# Fitting a minibinder to an alpha/beta fold hydrolase

This site mixes oily and aromatic side chains with acidic ones. A binder must cover the nonpolar surface without crowding it, and give buried polar groups partners to replace the water they lose. The target is an alpha/beta fold hydrolase from the Terrabacteria group, possibly a single domain of it, and the binder has 68 residues.

Target sequence: MGLPGFGLEMLADVTHGGTWYIGVLAAPNIPEMLLSGREREFLGQFVFPTMSATPRAITEADIDEFVRTYSRPNGWRGAIGLYQSMLQEGEDIAALASAHKLSVPVLAIGAGGGEFTFATMSQVASGEVRSVSLDGVGHYAALEAPEKVAVALLEFFDSMDTASLESEK

Starting binder: GDEAAAVAPDDDEPVIFVDDEFQAFAMKKVIKLVAKKRKKKGKKRKYRVRLSPSPKRIFGFVFVAKPR

Folding the sequences together gives this model.
């Protein structure tokens, strides 16, 4: 399980702003039992509208892609593994971050809350952390504002290209 | 130490941390779009992006990158 009193447990704690479905998605065989045949309702009518600041920006074509993927046999297996890791490996991840800070360039994109992502990455990075704030964008930035996220990535990689060329001179 | 379980991963490639399965799914299209735009601009350097690191992030996502 994650760190006691640390924000990871809060993701699944509905009494502290978390969401119940993380617990469902971390339980083996439960997503298949509860969500099979209901993927569109779950994602399109609950998850995305609840977690997004601009749910109208999320297209039916995007939702169709999610439904196709998760409605396949064993479609939830990858998500189950991810959320089990998220909820169970917190102490191991925190120990790694404490012992070995990231020395590489870091881009923090503050979606939904802005400052939390930047503050978190600043604790685990030994170098400079770049921050980009996406005003009016919620948790699902890649669905709500994919072009803005792409611009931020392009600028980040372009800056790395320039630094590498200068070190080669 | 680089074999210890508590040792940080090698940093020779960009790492994008995502804290949400559906955000990770959505990022695949954004990363493809970025790669296409860089190729169209004649950029030679390619950044390998991993979307499924061991996640411990609570809000949003972050990008960690190294040039190859």
């Amino acid at each position: 399980m994650g760190l006691p009193g640390f924000g990871l447990e809060m993701l699944a704690d509905v009494t502290h702003g978390g969401t119940w479905y993380i617990g469902v998605l971390a339980a083996p065989n439960i997503p298949e039992m509860l969500l099979s045949g209901r993927e569109r309702e779950f994602l399109g009518q609950f998850v995305f509208p609840t977690m997004s600041a601009t749910p109208r920006a999320i297209t039916e074509a995007d939702i169709d892609e999610f439904v196709r993927t998760y409605s396949r046999p064993n479609g939830w297996r990858g998500a189950i593994g991810l959320y089990q890791s998220m909820l169970q490996e917190g102490e191991d991840i925190a120990a790694l971050a404490s012992a070995h800070k990231l020395s590489v360039p870091v881009l923090a994109i503050g979606a939904g809350g802005g400052e939390f992502t930047f503050a978190t990455m600043s604790q685990v990075a030994s170098g400079e952390v770049r921050s980009v704030s996406l005003d009016g964008v919620g948790h699902y930035a890649a669905l709500e504002a994919p072009e803005k996220v792409a611009v931020a990535l392009l600028e980040f990689f372009d800056s790395m290209d320039t630094a590498s060329l200068e070190s080669e001179k | 130490g680089d074999e210890a379980a508590a040792v940080a991963p090698d940093d020779d490639e960009p790492v994008i941390f995502v804290d949400d399965e559906f955000q990770a799914f959505a990022m695949k299209k954004v990363i493809k779009l970025v790669a296409k735009k860089r190729k169209k601009k004649g950029k030679k350097r390619k950044y390998r992006v991993r979307l499924s690191p061991s996640p411990k992030r609570i809000f949003g996502f972050v990008f960690v990158a190294k040039p190859r």

Nothing here is measured: the structures are predictions, and every statement about binding is inferred from them. Each design makes substitutions in the best binder so far, the incumbent, and is compared with it.

## Design 1

Binder V34, in the first helix, rests against target A150, L153, L154 and F157, while binder F63 has no lasting contact. If we change V to I at position 34 and F to I at position 63, do we lose affinity?

Result: Yes, predicted affinity falls. I34 keeps the same partners and I63 reaches target V106 and M121, but the binder shifts and its K29 loses a salt bridge to target E65. Either substitution could be responsible.

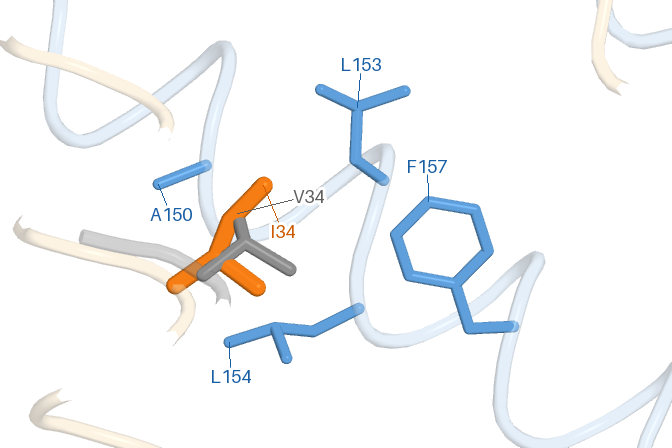
V to I at position 34 beside target A150, L153, L154 and F157, with the old side chain gray, the new one orange and target residues blue. In every panel, a dashed line is a polar contact in that particular model; some don't hold up in repeat predictions, and the text doesn't count them.

## Design 2

Binder F22, in the first helix, sits among target L25, L43, V47, F48, F66, Y70, W76 and Y140. Does F to D at position 22 enhance binding?

Result: No, it reduces predicted binding. D22 touches only F66 and Y70, hydrogen-bonding to the latter. The pose moves, and binder D20 loses hydrogen bonds to target H139 and Y140. A small, charged side chain probably cannot replace a ring in this oily pocket.

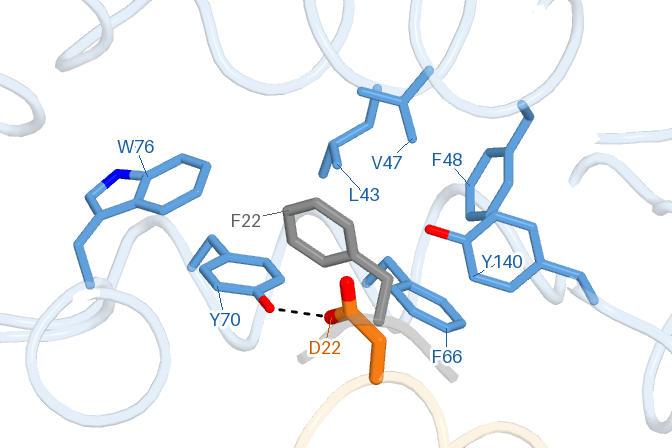
F to D at position 22 among target F48, F66, Y70, W76 and Y140.

## Design 3

Binder Q23 hydrogen-bonds to the backbone of target H139 and A142 and lies against Y140; binder A65, in a loop, has no regular partner. With Q to W at position 23 and A to M at position 65, which binds more tightly, variant or incumbent?

Result: The incumbent does, in the prediction. W23 only grazes target H139, M65 brushes V104, P105 and M160, and the binder shifts. Losing glutamine's hydrogen bonds is a plausible cause, though the substitutions are not separated.

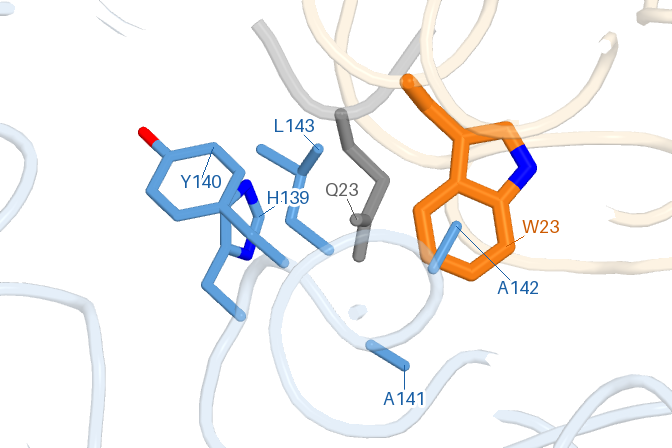
Q to W at position 23 near target H139, Y140 and A142.

## Design 4

Binder G60, in the second helix, makes no consistent contact. If we change G to T at position 60, do we lose affinity?

Result: No, predicted affinity is kept. T60 only skims target L96, probably too lightly to matter. The incumbent stays.

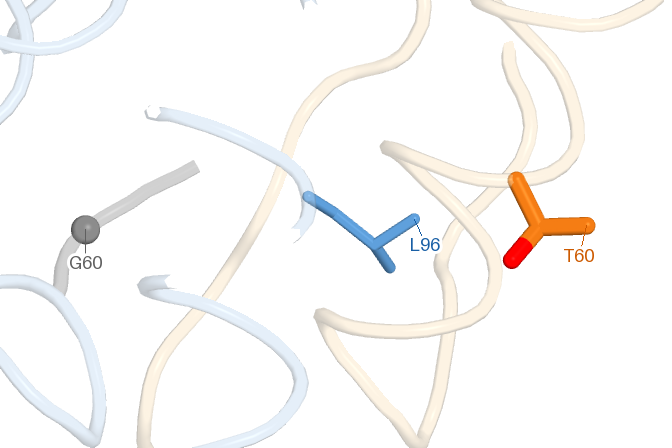
G to T at position 60 near target L96, with the old binder overlaid on the new pose.

## Design 5

Binder V7, in the first strand, has no stable contact, while V30, in the first helix, meets target A142, P146, V149 and A150. Do V to Y at position 7 and V to Y at position 30 enhance binding?

Result: No, they greatly reduce predicted binding. No reliable pose emerges, so new contacts cannot be read. Tyrosine may be too large for the space at 30, but position 7 could also be responsible.

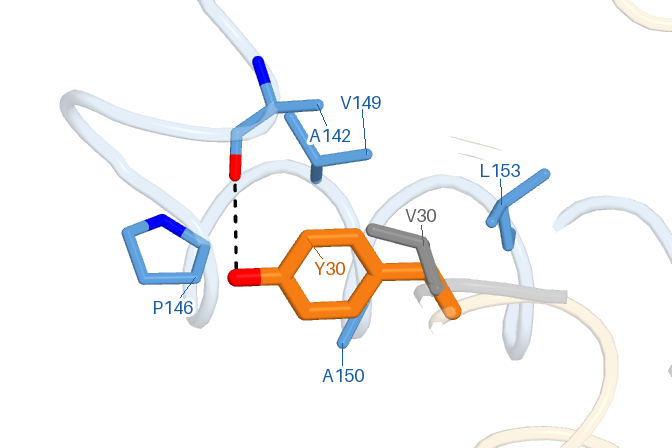
V to Y at position 30 with target A142, P146, V149, A150 and L153.

## Design 6

Binder A65 has no lasting hold on the target. With A to G at position 65, which binds more tightly, variant or incumbent?

Result: Neither; the predictions look equivalent. G65 also lacks a partner, so the lost methyl group seems dispensable. The incumbent stays.

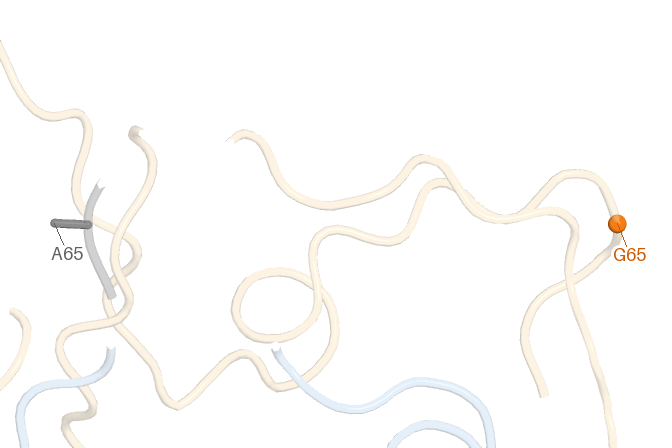
A to G at position 65, with the old binder overlaid on the new pose and no target residue close enough to draw.

## Design 7

Binder F22 occupies the aromatic pocket, and loop residue K43 forms a salt bridge with target D158. If we change F to D at position 22 and K to Y at position 43, do we lose affinity?

Result: Yes, predicted affinity falls sharply. The pose shifts, D22 gives up most pocket contacts, and Y43 hydrogen-bonds to target D158. The loss exceeds that of design 2, suggesting that neutral tyrosine is a poor replacement for lysine's charge.

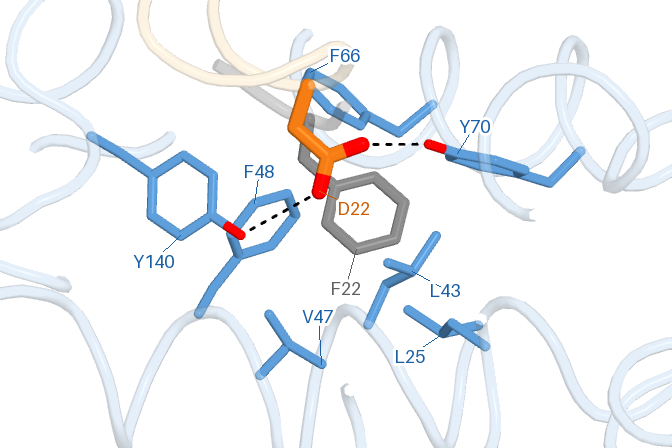
F to D at position 22 among target L25, F48, F66, Y70 and Y140.

## Design 8

Binder I58 and F63, in the second helix, lack steady partners. Do I to L at position 58 and F to Y at position 63 enhance binding?

Result: No, predicted binding is essentially unaltered. L58 brushes target L3 and L102, and Y63 grazes H100. Such glancing contacts probably add little, and the incumbent stays.

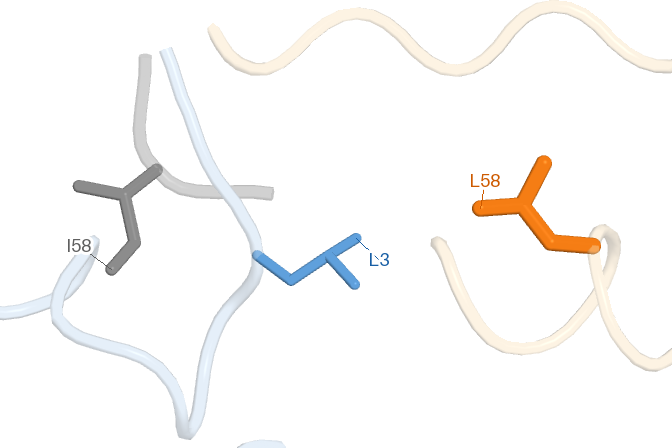
I to L at position 58 near target L3, with the old binder overlaid on the new pose.

## Design 9

Binder A8, in the first strand, makes no regular contact. With A to E at position 8, which binds more tightly, variant or incumbent?

Result: Neither; they are predicted to be about equal. E8 finds no partner, so its charge presumably stays in water. The incumbent stays.

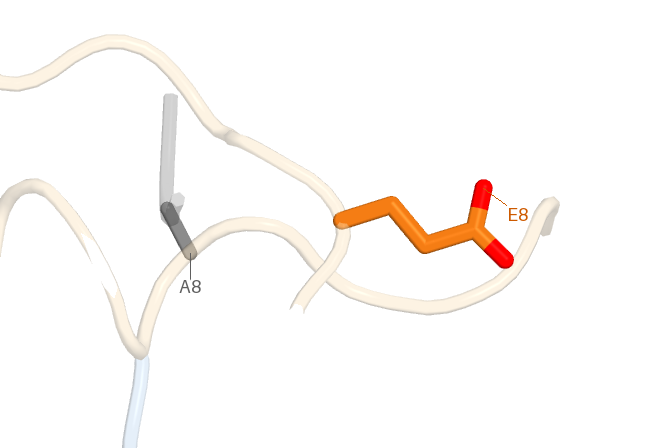
A to E at position 8, with the old binder overlaid on the new pose and no target residue close enough to draw.

## Design 10

Binder P14, in the second strand, has no consistent target contact. If we change P to V at position 14, do we lose affinity?

Result: No, we gain predicted affinity, and this design becomes the incumbent. V14 lies against target F157, the pose adjusts, and binder D19 reaches target L8. Valine may help both by covering the aromatic ring and by restoring the backbone NH that proline denies a strand.

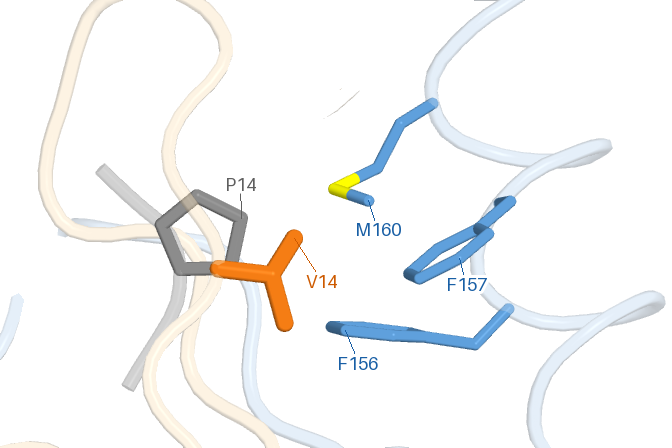
P to V at position 14 beside target F156, F157 and M160.

## Design 11

Binder A4, in the first strand, now touches target I109. Does A to F at position 4 enhance binding?

Result: No, predicted binding is about the same. F4 keeps I109, forms a backbone hydrogen bond with it and reaches target V149. The contacts do not explain why this brings no gain. The incumbent stays.

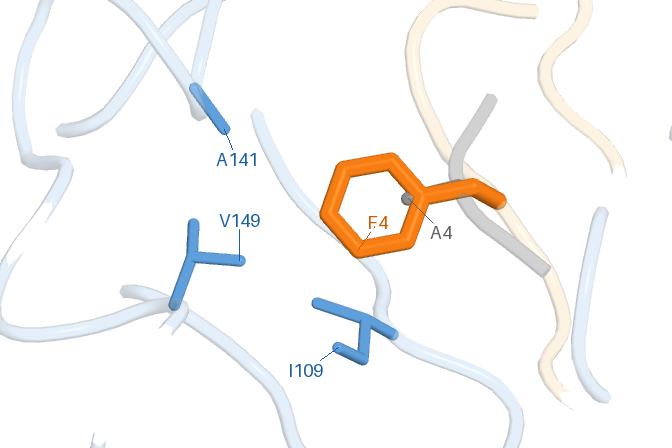
A to F at position 4 with target I109, A141 and V149.

## Design 12

Binder loop residue D20 hydrogen-bonds to target Y21, Y83, H139 and Y140, while binder K66 just grazes G113. With D to F at position 20 and K to R at position 66, which binds more tightly, variant or incumbent?

Result: The incumbent is predicted to. Neither new residue holds a contact, the pose moves, and binder E21 loses its backbone hydrogen bond to target Y83. Phenylalanine cannot reproduce aspartate's polar network, making it the likelier cause.

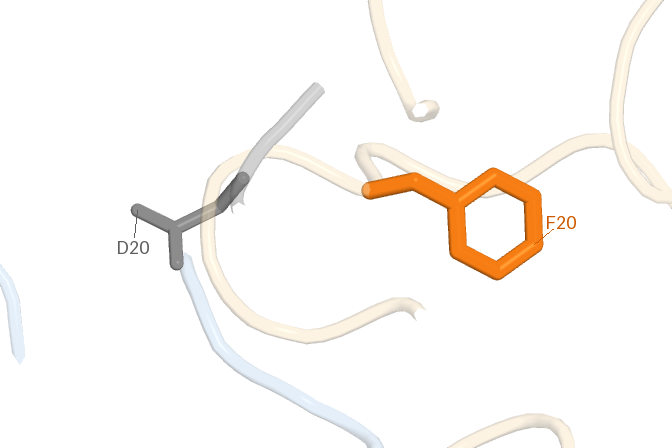
D to F at position 20, with the old binder overlaid on the new pose and no target residue close enough to draw.

## Design 13

Binder R38, in the first helix, touches target L154 and F157 and forms salt bridges with D158 and D161. If we change R to Q at position 38, do we lose affinity?

Result: No, predicted affinity holds. Q38 keeps only F157, but binder R45 picks up a salt bridge to target D161, which may compensate. The incumbent stays.

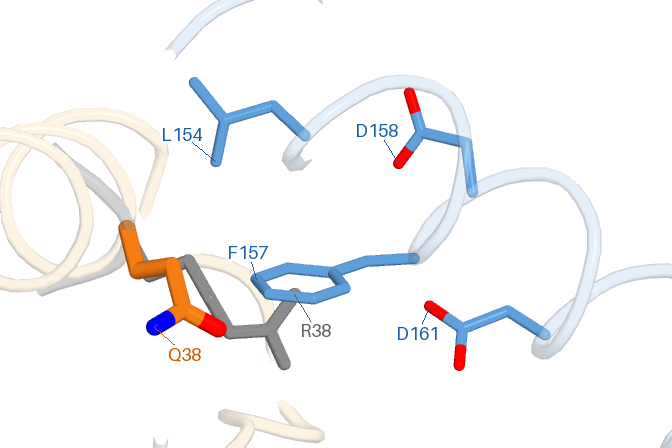
R to Q at position 38 with target L154, F157, D158 and D161.

## Design 14

In the binder's first strand, A6 contacts target F156 and P9 brushes V104. Do A to E at position 6 and P to M at position 9 enhance binding?

Result: No, they reduce predicted binding. Neither new residue keeps a partner. Glutamate may be unwelcome on this nonpolar surface, but methionine could share the blame.

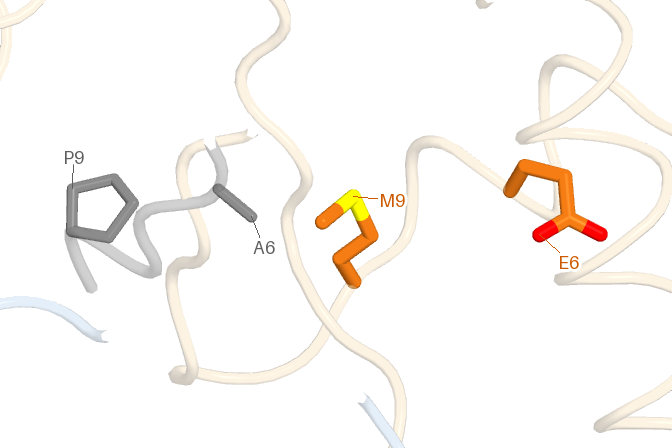
A to E at position 6 and P to M at position 9, with the old binder overlaid on the new pose and no target residue close enough to draw.

## Design 15

Binder P9 lightly touches target V104, and F17, in the second strand, rests on target L8. With P to V at position 9 and F to Y at position 17, which binds more tightly, variant or incumbent?

Result: The variant does in the prediction, and becomes the incumbent. V9 meets target F156 and forms a backbone hydrogen bond with P105, while Y17 adds target L3 and P4. Binder A4 also pairs with the backbone of target I109. Strand-favoring valine may extend the pairing in a way methionine does not in design 14, but neither substitution can claim the gain alone.

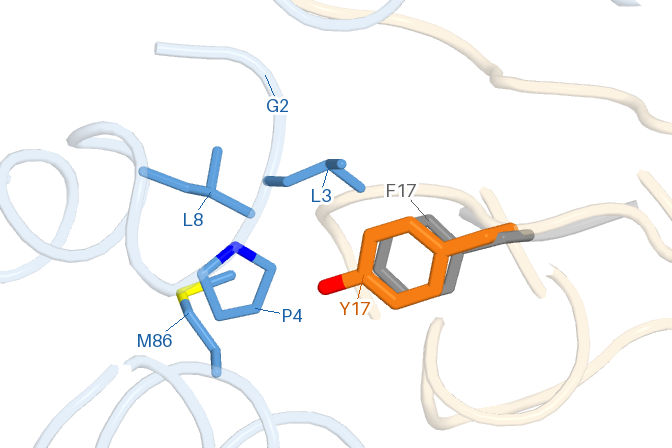
F to Y at position 17 with target L3, P4, L8 and M86.

## Design 16

Binder A4 touches target I109 and pairs with its backbone; binder K66 has no lasting contact. If we change A to F at position 4 and K to R at position 66, do we lose affinity?

Result: No, predicted affinity is kept. F4 adds target A141 and V149, and R66 remains unengaged. Tolerance of arginine here further implicates position 20 in design 12. The incumbent stays.

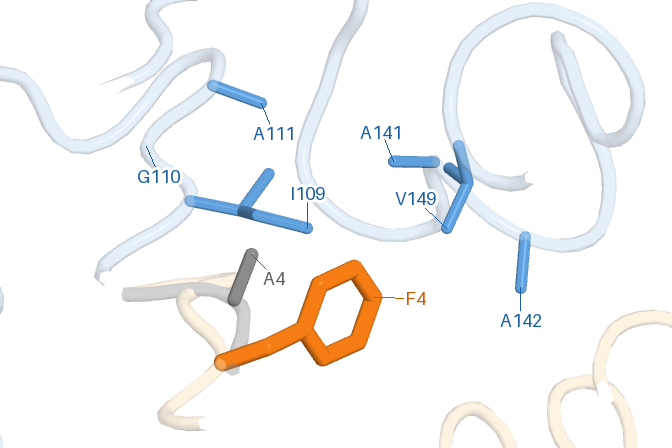
A to F at position 4 with target I109, A111, A141 and V149.

## Design 17

Binder A4 still lies against target I109. Does A to F at position 4, on its own, enhance binding?

Result: No, predicted binding is again about level. F4 reaches target V149 and keeps the backbone hydrogen bond to I109. Alanine makes that bond too, so side-chain size seems secondary here. The incumbent stays.

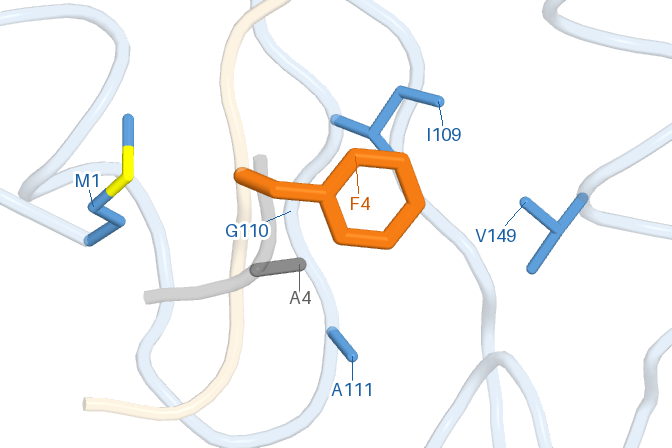
A to F at position 4 with target M1, I109 and V149.

## Design 18

In the binder's loops, R45 hydrogen-bonds to the backbone of target M160, and P53 rests on target L82. With R to A at position 45 and P to E at position 53, which binds more tightly, variant or incumbent?

Result: The incumbent does, by a wide predicted margin. A45 has no partner, and E53 trades L82 for a backbone hydrogen bond with target S85. The pose shifts, parting binder A4 from its backbone bond to target I109, and binder Y17 from target L3 and P4. Losing either arginine's reach or proline's rigidity could be responsible.

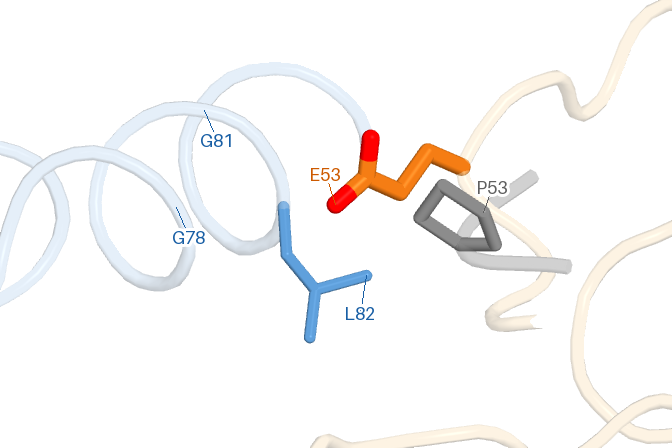
P to E at position 53 near target G78, G81 and L82.

## What the target wants

The best binder is design 15, which carries P to V at positions 9 and 14 and F to Y at position 17. It is predicted to bind far better than the start, with a confidently modelled interface.

Final binder: GDEAAAVAVDDDEVVIYVDDEFQAFAMKKVIKLVAKKRKKKGKKRKYRVRLSPSPKRIFGFVFVAKPR

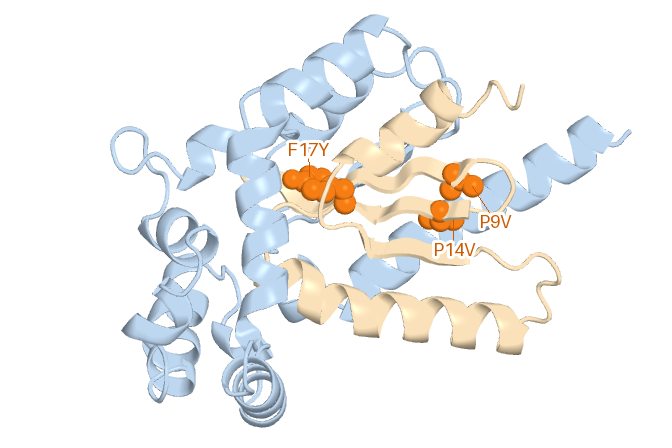
The final complex, with the target pale blue, the binder pale orange and side chains that differ from the start as orange spheres.

The predictions favor an aromatic ring at binder position 22, in the pocket around target F48, F66 and W76. Beside it, they favor polar D20 and Q23, which hydrogen-bond around target H139. Compact nonpolar residues at binder positions 30 and 34 cover the target helix from P146 to F157.

The binder's first strand pairs with the target backbone from P105 to A111. Valines at binder positions 9 and 14 meet target F156 and F157, and binder Y17 covers target L3, P4 and L8. Binder K43, R45 and P53 appear worth keeping, whereas positions 4, 8, 38, 60, 65 and 66 tolerate the single or paired changes that leave predicted binding level.

Avoid aspartate at binder position 22 and proline at 14. Be wary also of bulky rings at 20, 23 and 30 and glutamate at 6 and 53, although these are only tested alongside other substitutions.